# Tuning an antibody against an archaeal toxin

One arginine stands out on this target. It projects from a helix into the starting antibody's light chain, where hydrogen bonds and a salt bridge surround it. The protein is a cytotoxic translational repressor from a toxin-antitoxin stability system in the DPANN group, and the sequence may cover just one domain.

Target: MRIFFTKTSEKQISKLNLRFQDKILKTLEKFEIGEKVDLKKLKGKSDEYRIRVGGYRVILSIKDKDFLVTDVGKRENIYLIFL

Starting antibody Fv: VH: EVQLQQSGAELVKPGASVKLSCKASGYTFTDLSMHWVKQRPGRGLEWIGRIVTHLGFIKYNEKFKSKATLTVDKPSSTAYMQLSSLTSEDSAVYYCARVDLDEDYFEEYWGQGTTLTVSS VL: QAVVTQESALTTSPGETVTLTCRSSTGAEIGPDDVNWVQEKPDHLFTGLIGGANNRAPGVPARFSGSLIGNKAALTITGAQTEDEAIYFCALSYGTEEVFGGGTKLTVL

The predicted pose of the binder on its target:
Amino acid sequence: MRIFFTKTSEKQISKLNLRFQDKILKTLEKFEIGEKVDLKKLKGKSDEYRIRVGGYRVILSIKDKDFLVTDVGKRENIYLIFL
Amino acid sequence: EVQLQQSGAELVKPGASVKLSCKASGYTFTDLSMHWVKQRPGRGLEWIGRIVTHLGFIKYNEKFKSKATLTVDKPSSTAYMQLSSLTSEDSAVYYCARVDLDEDYFEEYWGQGTTLTVSS
Amino acid sequence: QAVVTQESALTTSPGETVTLTCRSSTGAEIGPDDVNWVQEKPDHLFTGLIGGANNRAPGVPARFSGSLIGNKAALTITGAQTEDEAIYFCALSYGTEEVFGGGTKLTVL
Repeated sequence: MRIFFTKTSEKQISKLNLRFQDKILKTLEKFEIGEKVDLKKLKGKSDEYRIRVGGYRVILSIKDKDFLVTDVGKRENIYLIFL
Repeated sequence: EVQLQQSGAELVKPGASVKLSCKASGYTFTDLSMHWVKQRPGRGLEWIGRIVTHLGFIKYNEKFKSKATLTVDKPSSTAYMQLSSLTSEDSAVYYCARVDLDEDYFEEYWGQGTTLTVSS
Repeated sequence: QAVVTQESALTTSPGETVTLTCRSSTGAEIGPDDVNWVQEKPDHLFTGLIGGANNRAPGVPARFSGSLIGNKAALTITGAQTEDEAIYFCALSYGTEEVFGGGTKLTVL
């Protein structure tokens, strides 16, 4: 499995406090190698998923064996994006 | 056991470039987040930057953004820092450090340092 | 640009409790993910001690503990020993960068 980032999600991550960046990226590395993470499929008509990392949410889509990270943000901000 | 083995001392001329290495061993293959630090006598420690080597995220201290370039060779678990346009102000000991901080866990390991002398 | 302030030097005696402090010039609160402590011994031997609020690295003696109070982080050595004579740095996460304090030289007499 391979993880990719949109330009939007790369920018979102890069603006976070550095240590929160590391925490998120470490969780994504665990997920990439098949380790268990707090993964939940989002309700709706898409193949979109959310990984929880502390107070942050990572939004990704899964196609074949590739994961595309599309958004990263705090829970309250991510909720507004999907409403 | 975690070990960070840095490359040997360097003596270089002003205006040149140098590439310092840091070979990591003794931990799981899931993670190589590497920090680089500069130490000069009487000037304490300066954070240069961090590379999350598997996923390619790099952040530089703004003071070093045009000076330092961080790269990684994942197969060899080796981190590199290239310093460009060297001046006497770049003479220092440079360290790599691996930091693993979680809510209930902390590890931090430092390399032995590489002494860089920039001399005409 | 943030400045991280530490005591320049402290003197203690074996068996005494000593507290080293670390604060940001911005006065911002220091959260549990914002700080770590590093010990430097001769010759350039760096050892991570405490990460976050109070997570000791493996092999670090229990006499070392960390705490957070507002805009300050503290490293406490309860029952100092002669081998604790060293320079102690804090590193603070500030925005997208890390900033080291100037270091505290601890003397144990």

All structures and outcomes here are computational predictions, judged at the interface, and none is measured. Numbering is sequential along each chain. Antibody residues are marked HC (heavy chain) or LC (light chain), and unmarked residues, like that arginine, Arg19, belong to the target. Each variant is compared with the baseline, the best design so far.

## LC S93V

LC Ser93, in CDR-L3, hydrogen-bonds to Asn17 and rests against Arg19. Valine is predicted to be advantageous and joins the baseline. It gives up the hydrogen bond but touches both Leu18 and Arg19, while LC Asp34 picks up Asn17. A compact hydrophobic group probably suits the leucine and the arginine's aliphatic stem.

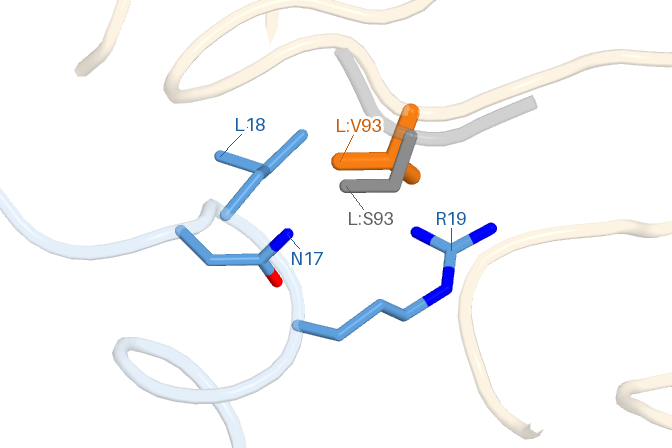
LC S93V beside Asn17, Leu18 and Arg19, with the old side chain gray, the new one orange and target residues blue. Here and below, any dashes link polar atoms that lie close in one sampled model; some don't hold up in repeat predictions, and the text doesn't count them.

## HC V52A/LC V93D

HC Val52, in CDR-H2, contacts Leu25, and LC Val93 lies against Leu18 and Arg19. The variant scores far below the baseline. No reliable binding arrangement emerges, so the contacts offer no explanation.

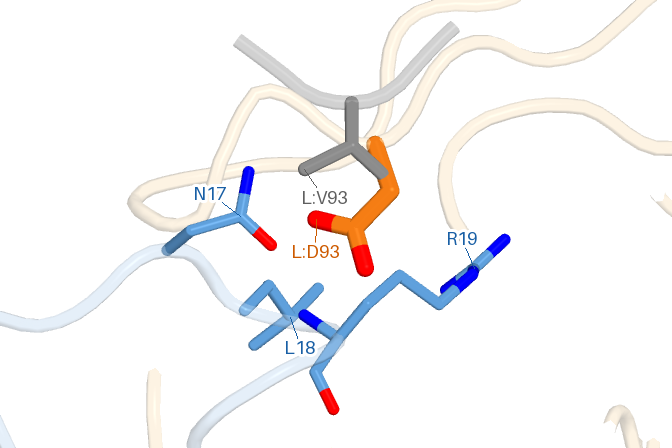
LC V93D near Asn17, Leu18 and Arg19, overlaid on the baseline's pose.

## HC L101F/LC V93D

HC Leu101, in CDR-H3, only grazes Arg19, while LC Val93 touches it and Leu18. Predicted binding is sharply reduced, and again the antibody's placement is uncertain. Suspicion falls on the shared aspartate, though neither pair isolates it.

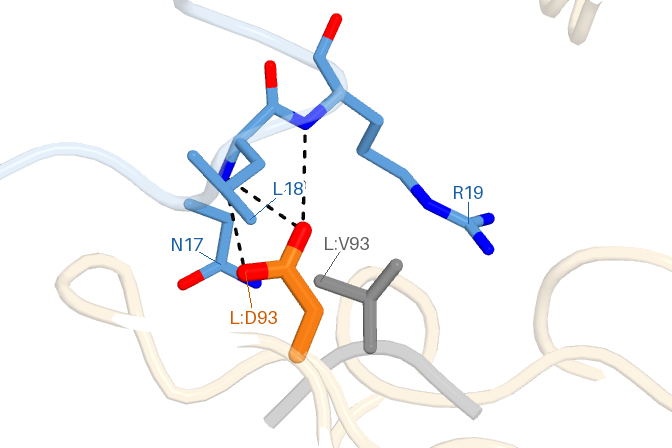
LC V93D with Asn17, Leu18 and Arg19.

## HC H54R/LC D33Y

HC His54, in CDR-H2, touches Glu29 and hydrogen-bonds to Glu32. LC Asp33, in CDR-L1, contacts Arg19 and forms a salt bridge with Lys23. The pair brings a predicted gain, and both mutations are kept.

HC Arg54 forms salt bridges with both glutamates, touches Leu25 and bonds to the Ile3 backbone. LC Tyr33 meets Arg19 and Phe20 and hydrogen-bonds to Lys23. HC Arg50 loses its salt bridge to Asp22, which HC Leu32 and HC Ser33 now contact. Either the charge match or the aromatic packing could explain the gain.

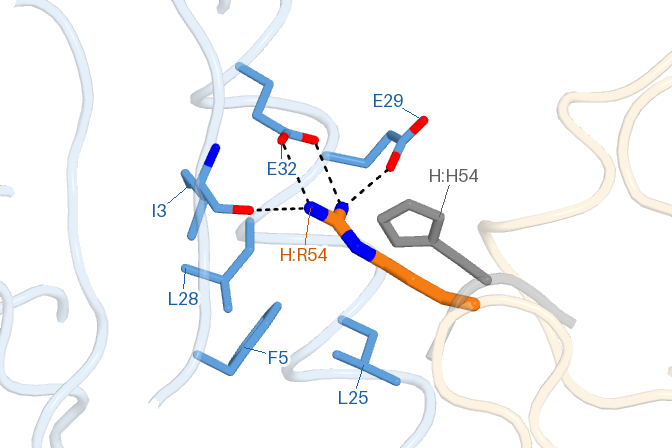
HC H54R among Ile3, Phe5, Leu25, Glu29 and Glu32, with the old binder overlaid on the new pose.

## HC D31S/LC G31D

HC Asp31, in CDR-H1, touches Lys26 and the similarly charged Glu29. LC Gly31 has no consistent target contact. This variant scores above the baseline and replaces it. The serine only skims the target, and the new aspartate makes no lasting contact. Relief of repulsion from Glu29 is plausible, but neither mutation is tested alone.

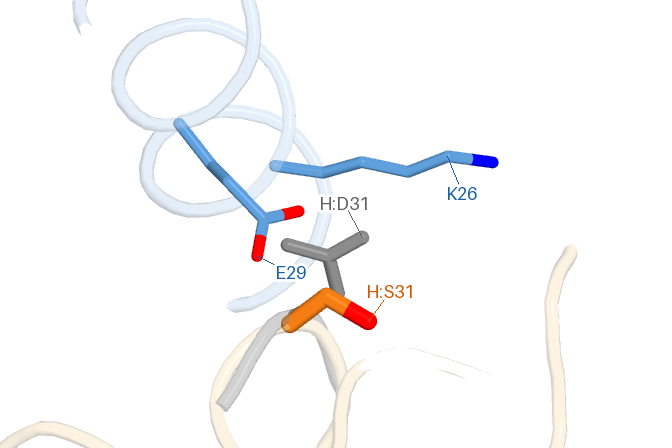
HC D31S next to Lys26 and Glu29.

## LC V93D

Here the valine against Leu18 and Arg19 changes by itself. The result is a large predicted loss. Aspartate still touches Leu18 and hydrogen-bonds to the backbone of both residues, but that probably cannot repay the cost of stripping water from a charged group.

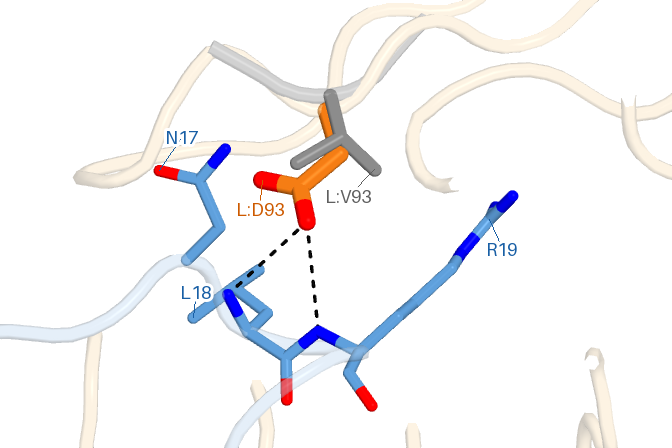
LC V93D alongside Asn17, Leu18 and Arg19.

## LC Y33F/LC E98W

LC Tyr33 lies against Phe20 and Lys23, and LC Glu98, in CDR-L3, forms a salt bridge with Arg19. Together the mutations are predicted to be very damaging. Phenylalanine shows only a backbone hydrogen bond to Arg19, and tryptophan hardly reaches the target. Losing the salt bridge, the ring's packing or both may be responsible.

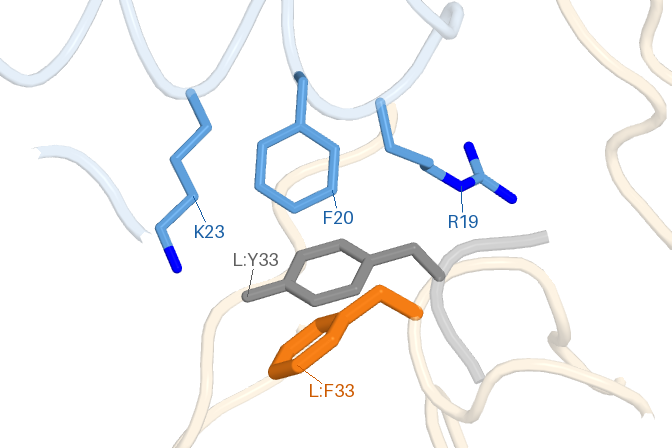
LC Y33F near Arg19, Phe20 and Lys23.

## LC V93D/LC T96G

LC Val93 contacts Leu18 and Arg19, while nearby LC Thr96 brushes Ser14, Lys15, Leu16, Leu18 and Gln21. Predicted binding falls steeply. Both new residues merely graze Leu18, and LC Gly95 loses its backbone bond to it. The aspartate is costly alone, so the glycine's share is unclear.

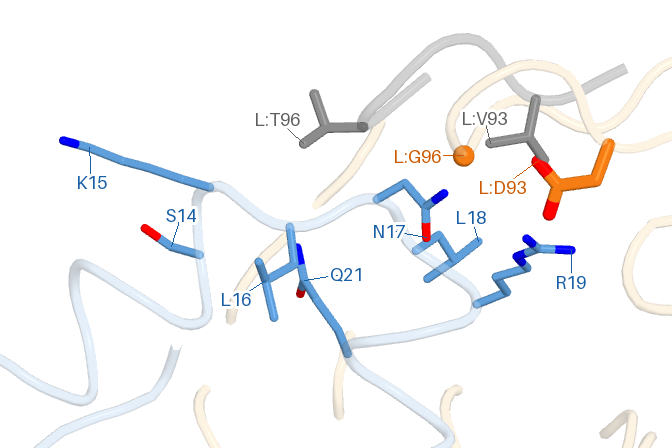
LC V93D/LC T96G with Ser14 through Arg19, and Gln21.

## HC L101F/LC E98L

HC Leu101 sits at the edge of Arg19, the salt-bridge partner of LC Glu98. This pair scores below the baseline. Phenylalanine gains contact with Arg19, Phe20 and Lys23, and the new leucine meets Leu18. The added packing apparently fails to replace the charge pairing.

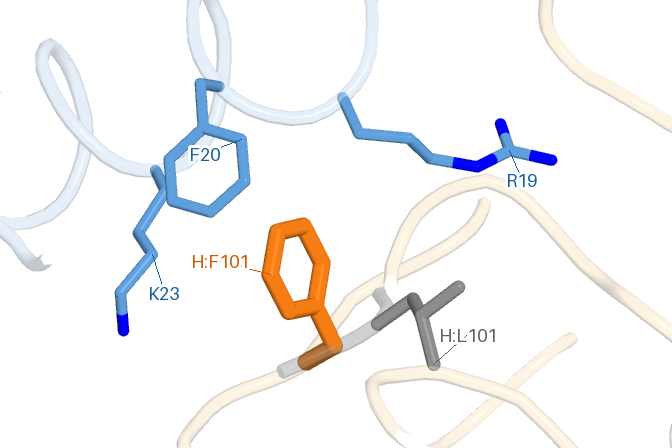
HC L101F beside Arg19, Phe20 and Lys23.

## LC V93S

This mutation swaps the valine touching Leu18 and Arg19 for the original serine. Predicted binding is reduced. Serine keeps only the Leu18 contact, supporting the idea that this pocket prefers more hydrophobic surface.

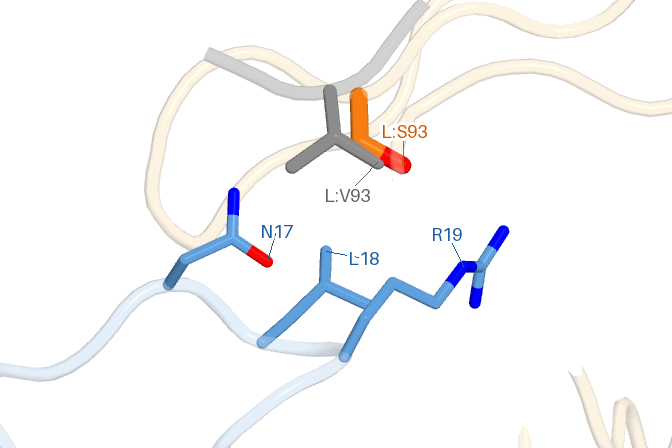
LC V93S with Asn17, Leu18 and Arg19.

## HC L32K/LC G95L

HC Leu32, in CDR-H1, rests against Asp22, and LC Gly95 bonds backbone to backbone with Leu18. A large predicted loss follows. The backbone bond survives, but lysine loses the Asp22 contact and sits near the positive Lys26. Repulsion may contribute, as may strain from replacing a flexible glycine.

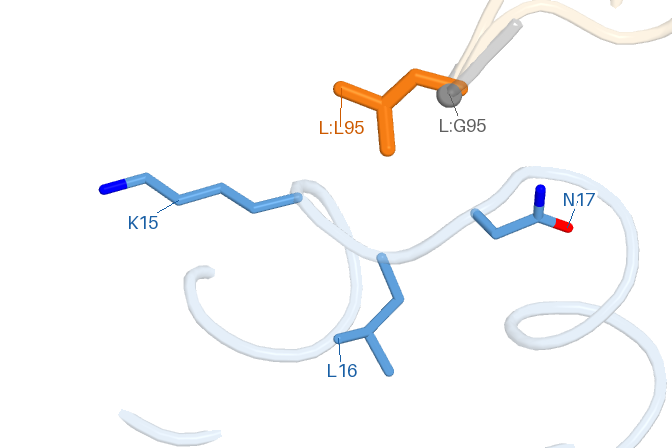
LC G95L near Lys15, Leu16 and Asn17.

## HC S33T

HC Ser33 hydrogen-bonds to Asp22 through both backbone and side chain. Threonine is predicted to be damaging. It makes the same bonds, so the contacts do not explain the loss.

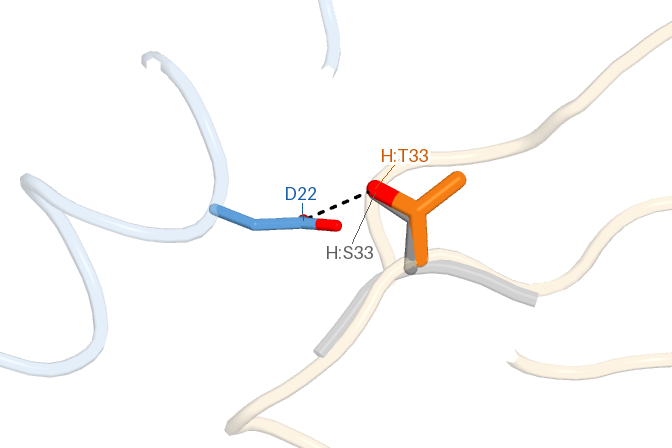
HC S33T facing Asp22.

## LC T96G/LC E98L

LC Thr96 lightly touches the stretch around Leu18, and LC Glu98 pairs with Arg19. The variant scores far below the baseline. Both replacements make only faint contact. The salt bridge, the LC Gly95 backbone bond and the HC Val99 contact with Arg19 all disappear, suggesting a looser grip on this segment.

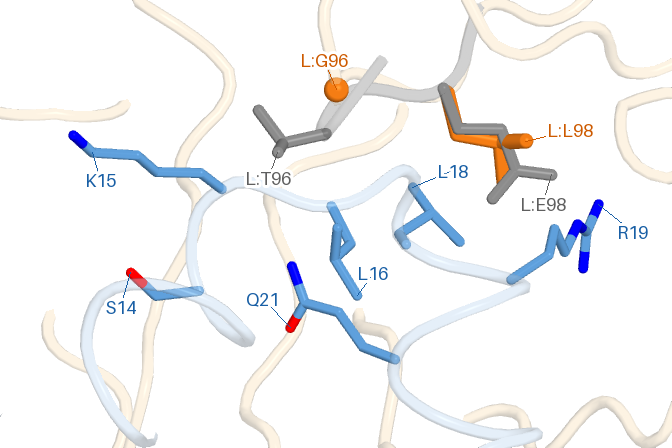
LC T96G/LC E98L with Ser14, Lys15, Leu16, Leu18, Arg19 and Gln21.

## LC V93I/LC G95Y

LC Val93 meets Leu18 and Arg19, and LC Gly95 holds the Leu18 backbone. Predicted binding is greatly reduced. Both sets of contacts persist, and tyrosine adds Lys15 and Leu16, but LC Glu98 loses its salt bridge. Extra bulk from either mutation may displace the loop.

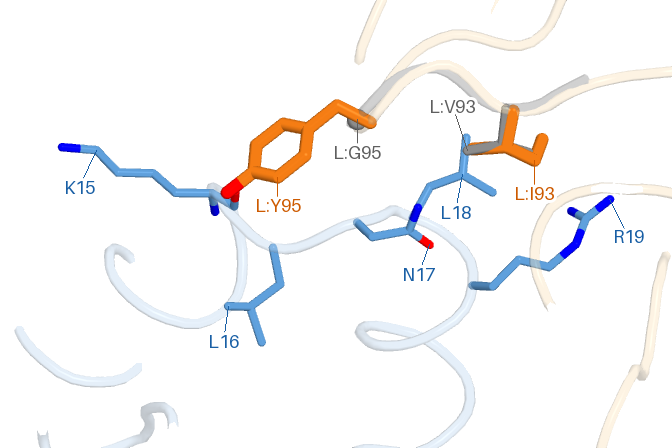
LC V93I/LC G95Y against Lys15 through Arg19.

## LC V93Q

Glutamine replaces the valine beside Leu18 and Arg19, and is predicted to be strongly damaging. It touches only Arg19, and the LC Glu98 salt bridge is lost. Even without a charge, a longer polar side chain seems a poor fit.

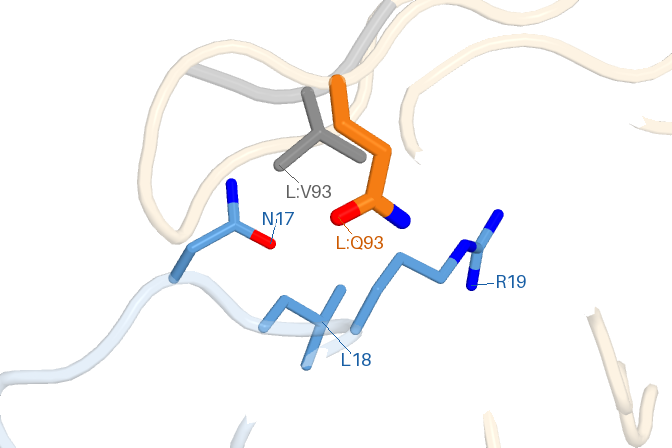
LC V93Q near Asn17, Leu18 and Arg19.

## HC R54Q

In the current baseline, HC Arg54 bonds to the Ile3 backbone, touches Phe5 and forms a salt bridge with Glu32. Glutamine produces a predicted loss. It trades all of these for contact with Leu25, suggesting that arginine's reach and charge matter here.

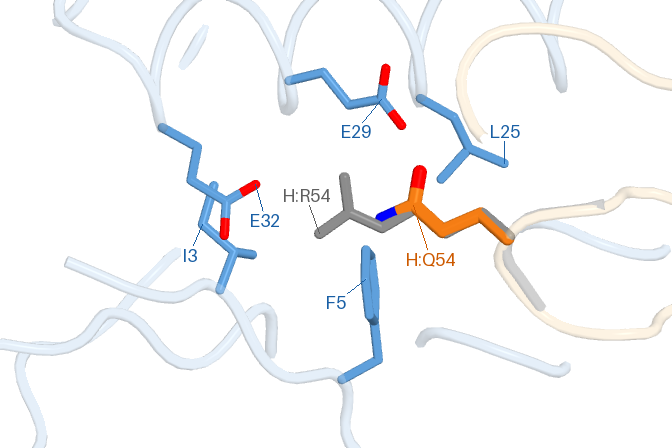
HC R54Q among Ile3, Phe5, Leu25, Glu29 and Glu32.

## HC R50M/LC G95P

HC Arg50, in CDR-H2, hydrogen-bonds to Gln21, and LC Gly95 to the Leu18 backbone. The pair scores far below the baseline. Methionine touches Leu18, but both bonds vanish. Proline has no backbone NH to donate and restricts the loop's shape, though either mutation could drive the loss.

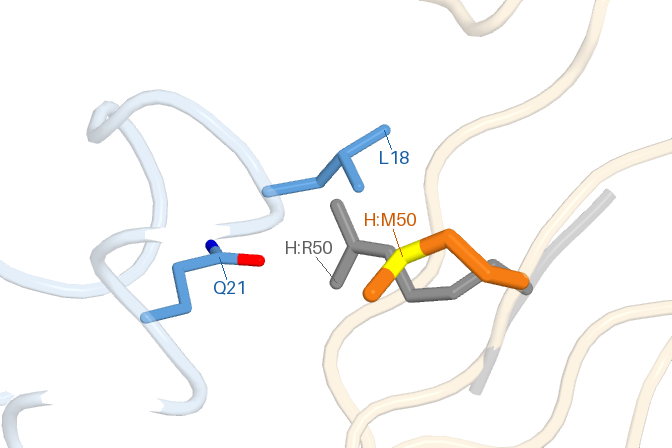
HC R50M with Leu18 and Gln21.

## HC L32Y/LC V93D

HC Leu32 contacts Asp22, and LC Val93 contacts Leu18 and Arg19. Predicted binding drops sharply. Tyrosine finds no stable partner, aspartate keeps only Leu18, and HC Ser33 loses its backbone bond to Asp22. The aspartate alone could account for a large loss.

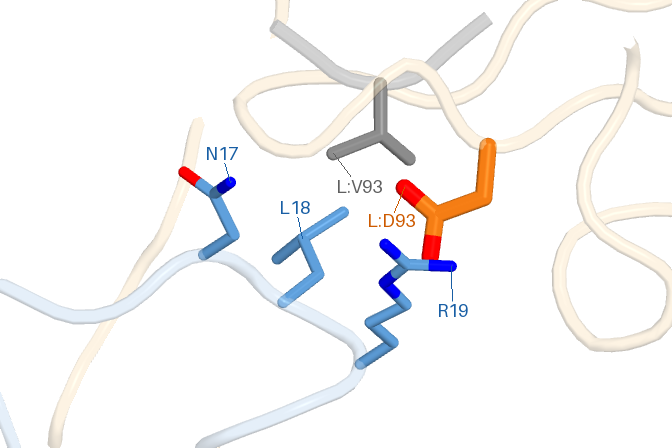
LC V93D beside Asn17, Leu18 and Arg19.

## What this target wants

The best design carries HC D31S/HC H54R and LC G31D/LC D33Y/LC S93V. It scores far above the starting antibody, with a confidently predicted interface.

Final Fv: VH: EVQLQQSGAELVKPGASVKLSCKASGYTFTSLSMHWVKQRPGRGLEWIGRIVTRLGFIKYNEKFKSKATLTVDKPSSTAYMQLSSLTSEDSAVYYCARVDLDEDYFEEYWGQGTTLTVSS VL: QAVVTQESALTTSPGETVTLTCRSSTGAEIDPYDVNWVQEKPDHLFTGLIGGANNRAPGVPARFSGSLIGNKAALTITGAQTEDEAIYFCALVYGTEEVFGGGTKLTVL

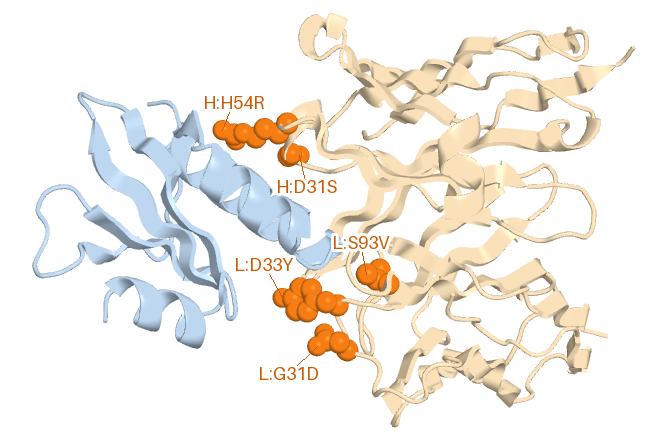
The final complex, with the target pale blue, the binder pale orange and side chains that differ from the start as orange spheres.

Around Leu18 and Arg19, the predictions favor a compact hydrophobic valine at LC 93 and a long, positive arginine at HC 54 to reach Glu32 and the Ile3 backbone farther along the site. Single mutations support both choices, as well as serine over threonine at HC 33, facing Asp22.

Evidence from paired mutations also favors an acidic LC Glu98 for Arg19, a flexible LC Gly95 against the Leu18 backbone, an aromatic LC Tyr33 beside Phe20 and Lys23, and a hydrogen-bonding HC Arg50 for Gln21. The modelled interface further relies on HC Leu55 and HC Phe57 covering Phe5, Ile13 and Leu25, and on HC Asp100 and HC Asp102 pairing with Lys26 and Lys23, though none of these is varied.

The predictions argue against polar or acidic residues at LC 93 and, less directly, against like charges near Glu29 or Lys26 and added bulk in CDR-L3. Every variant that loses the salt bridge to Arg19 scores below its baseline, even when it gains packing.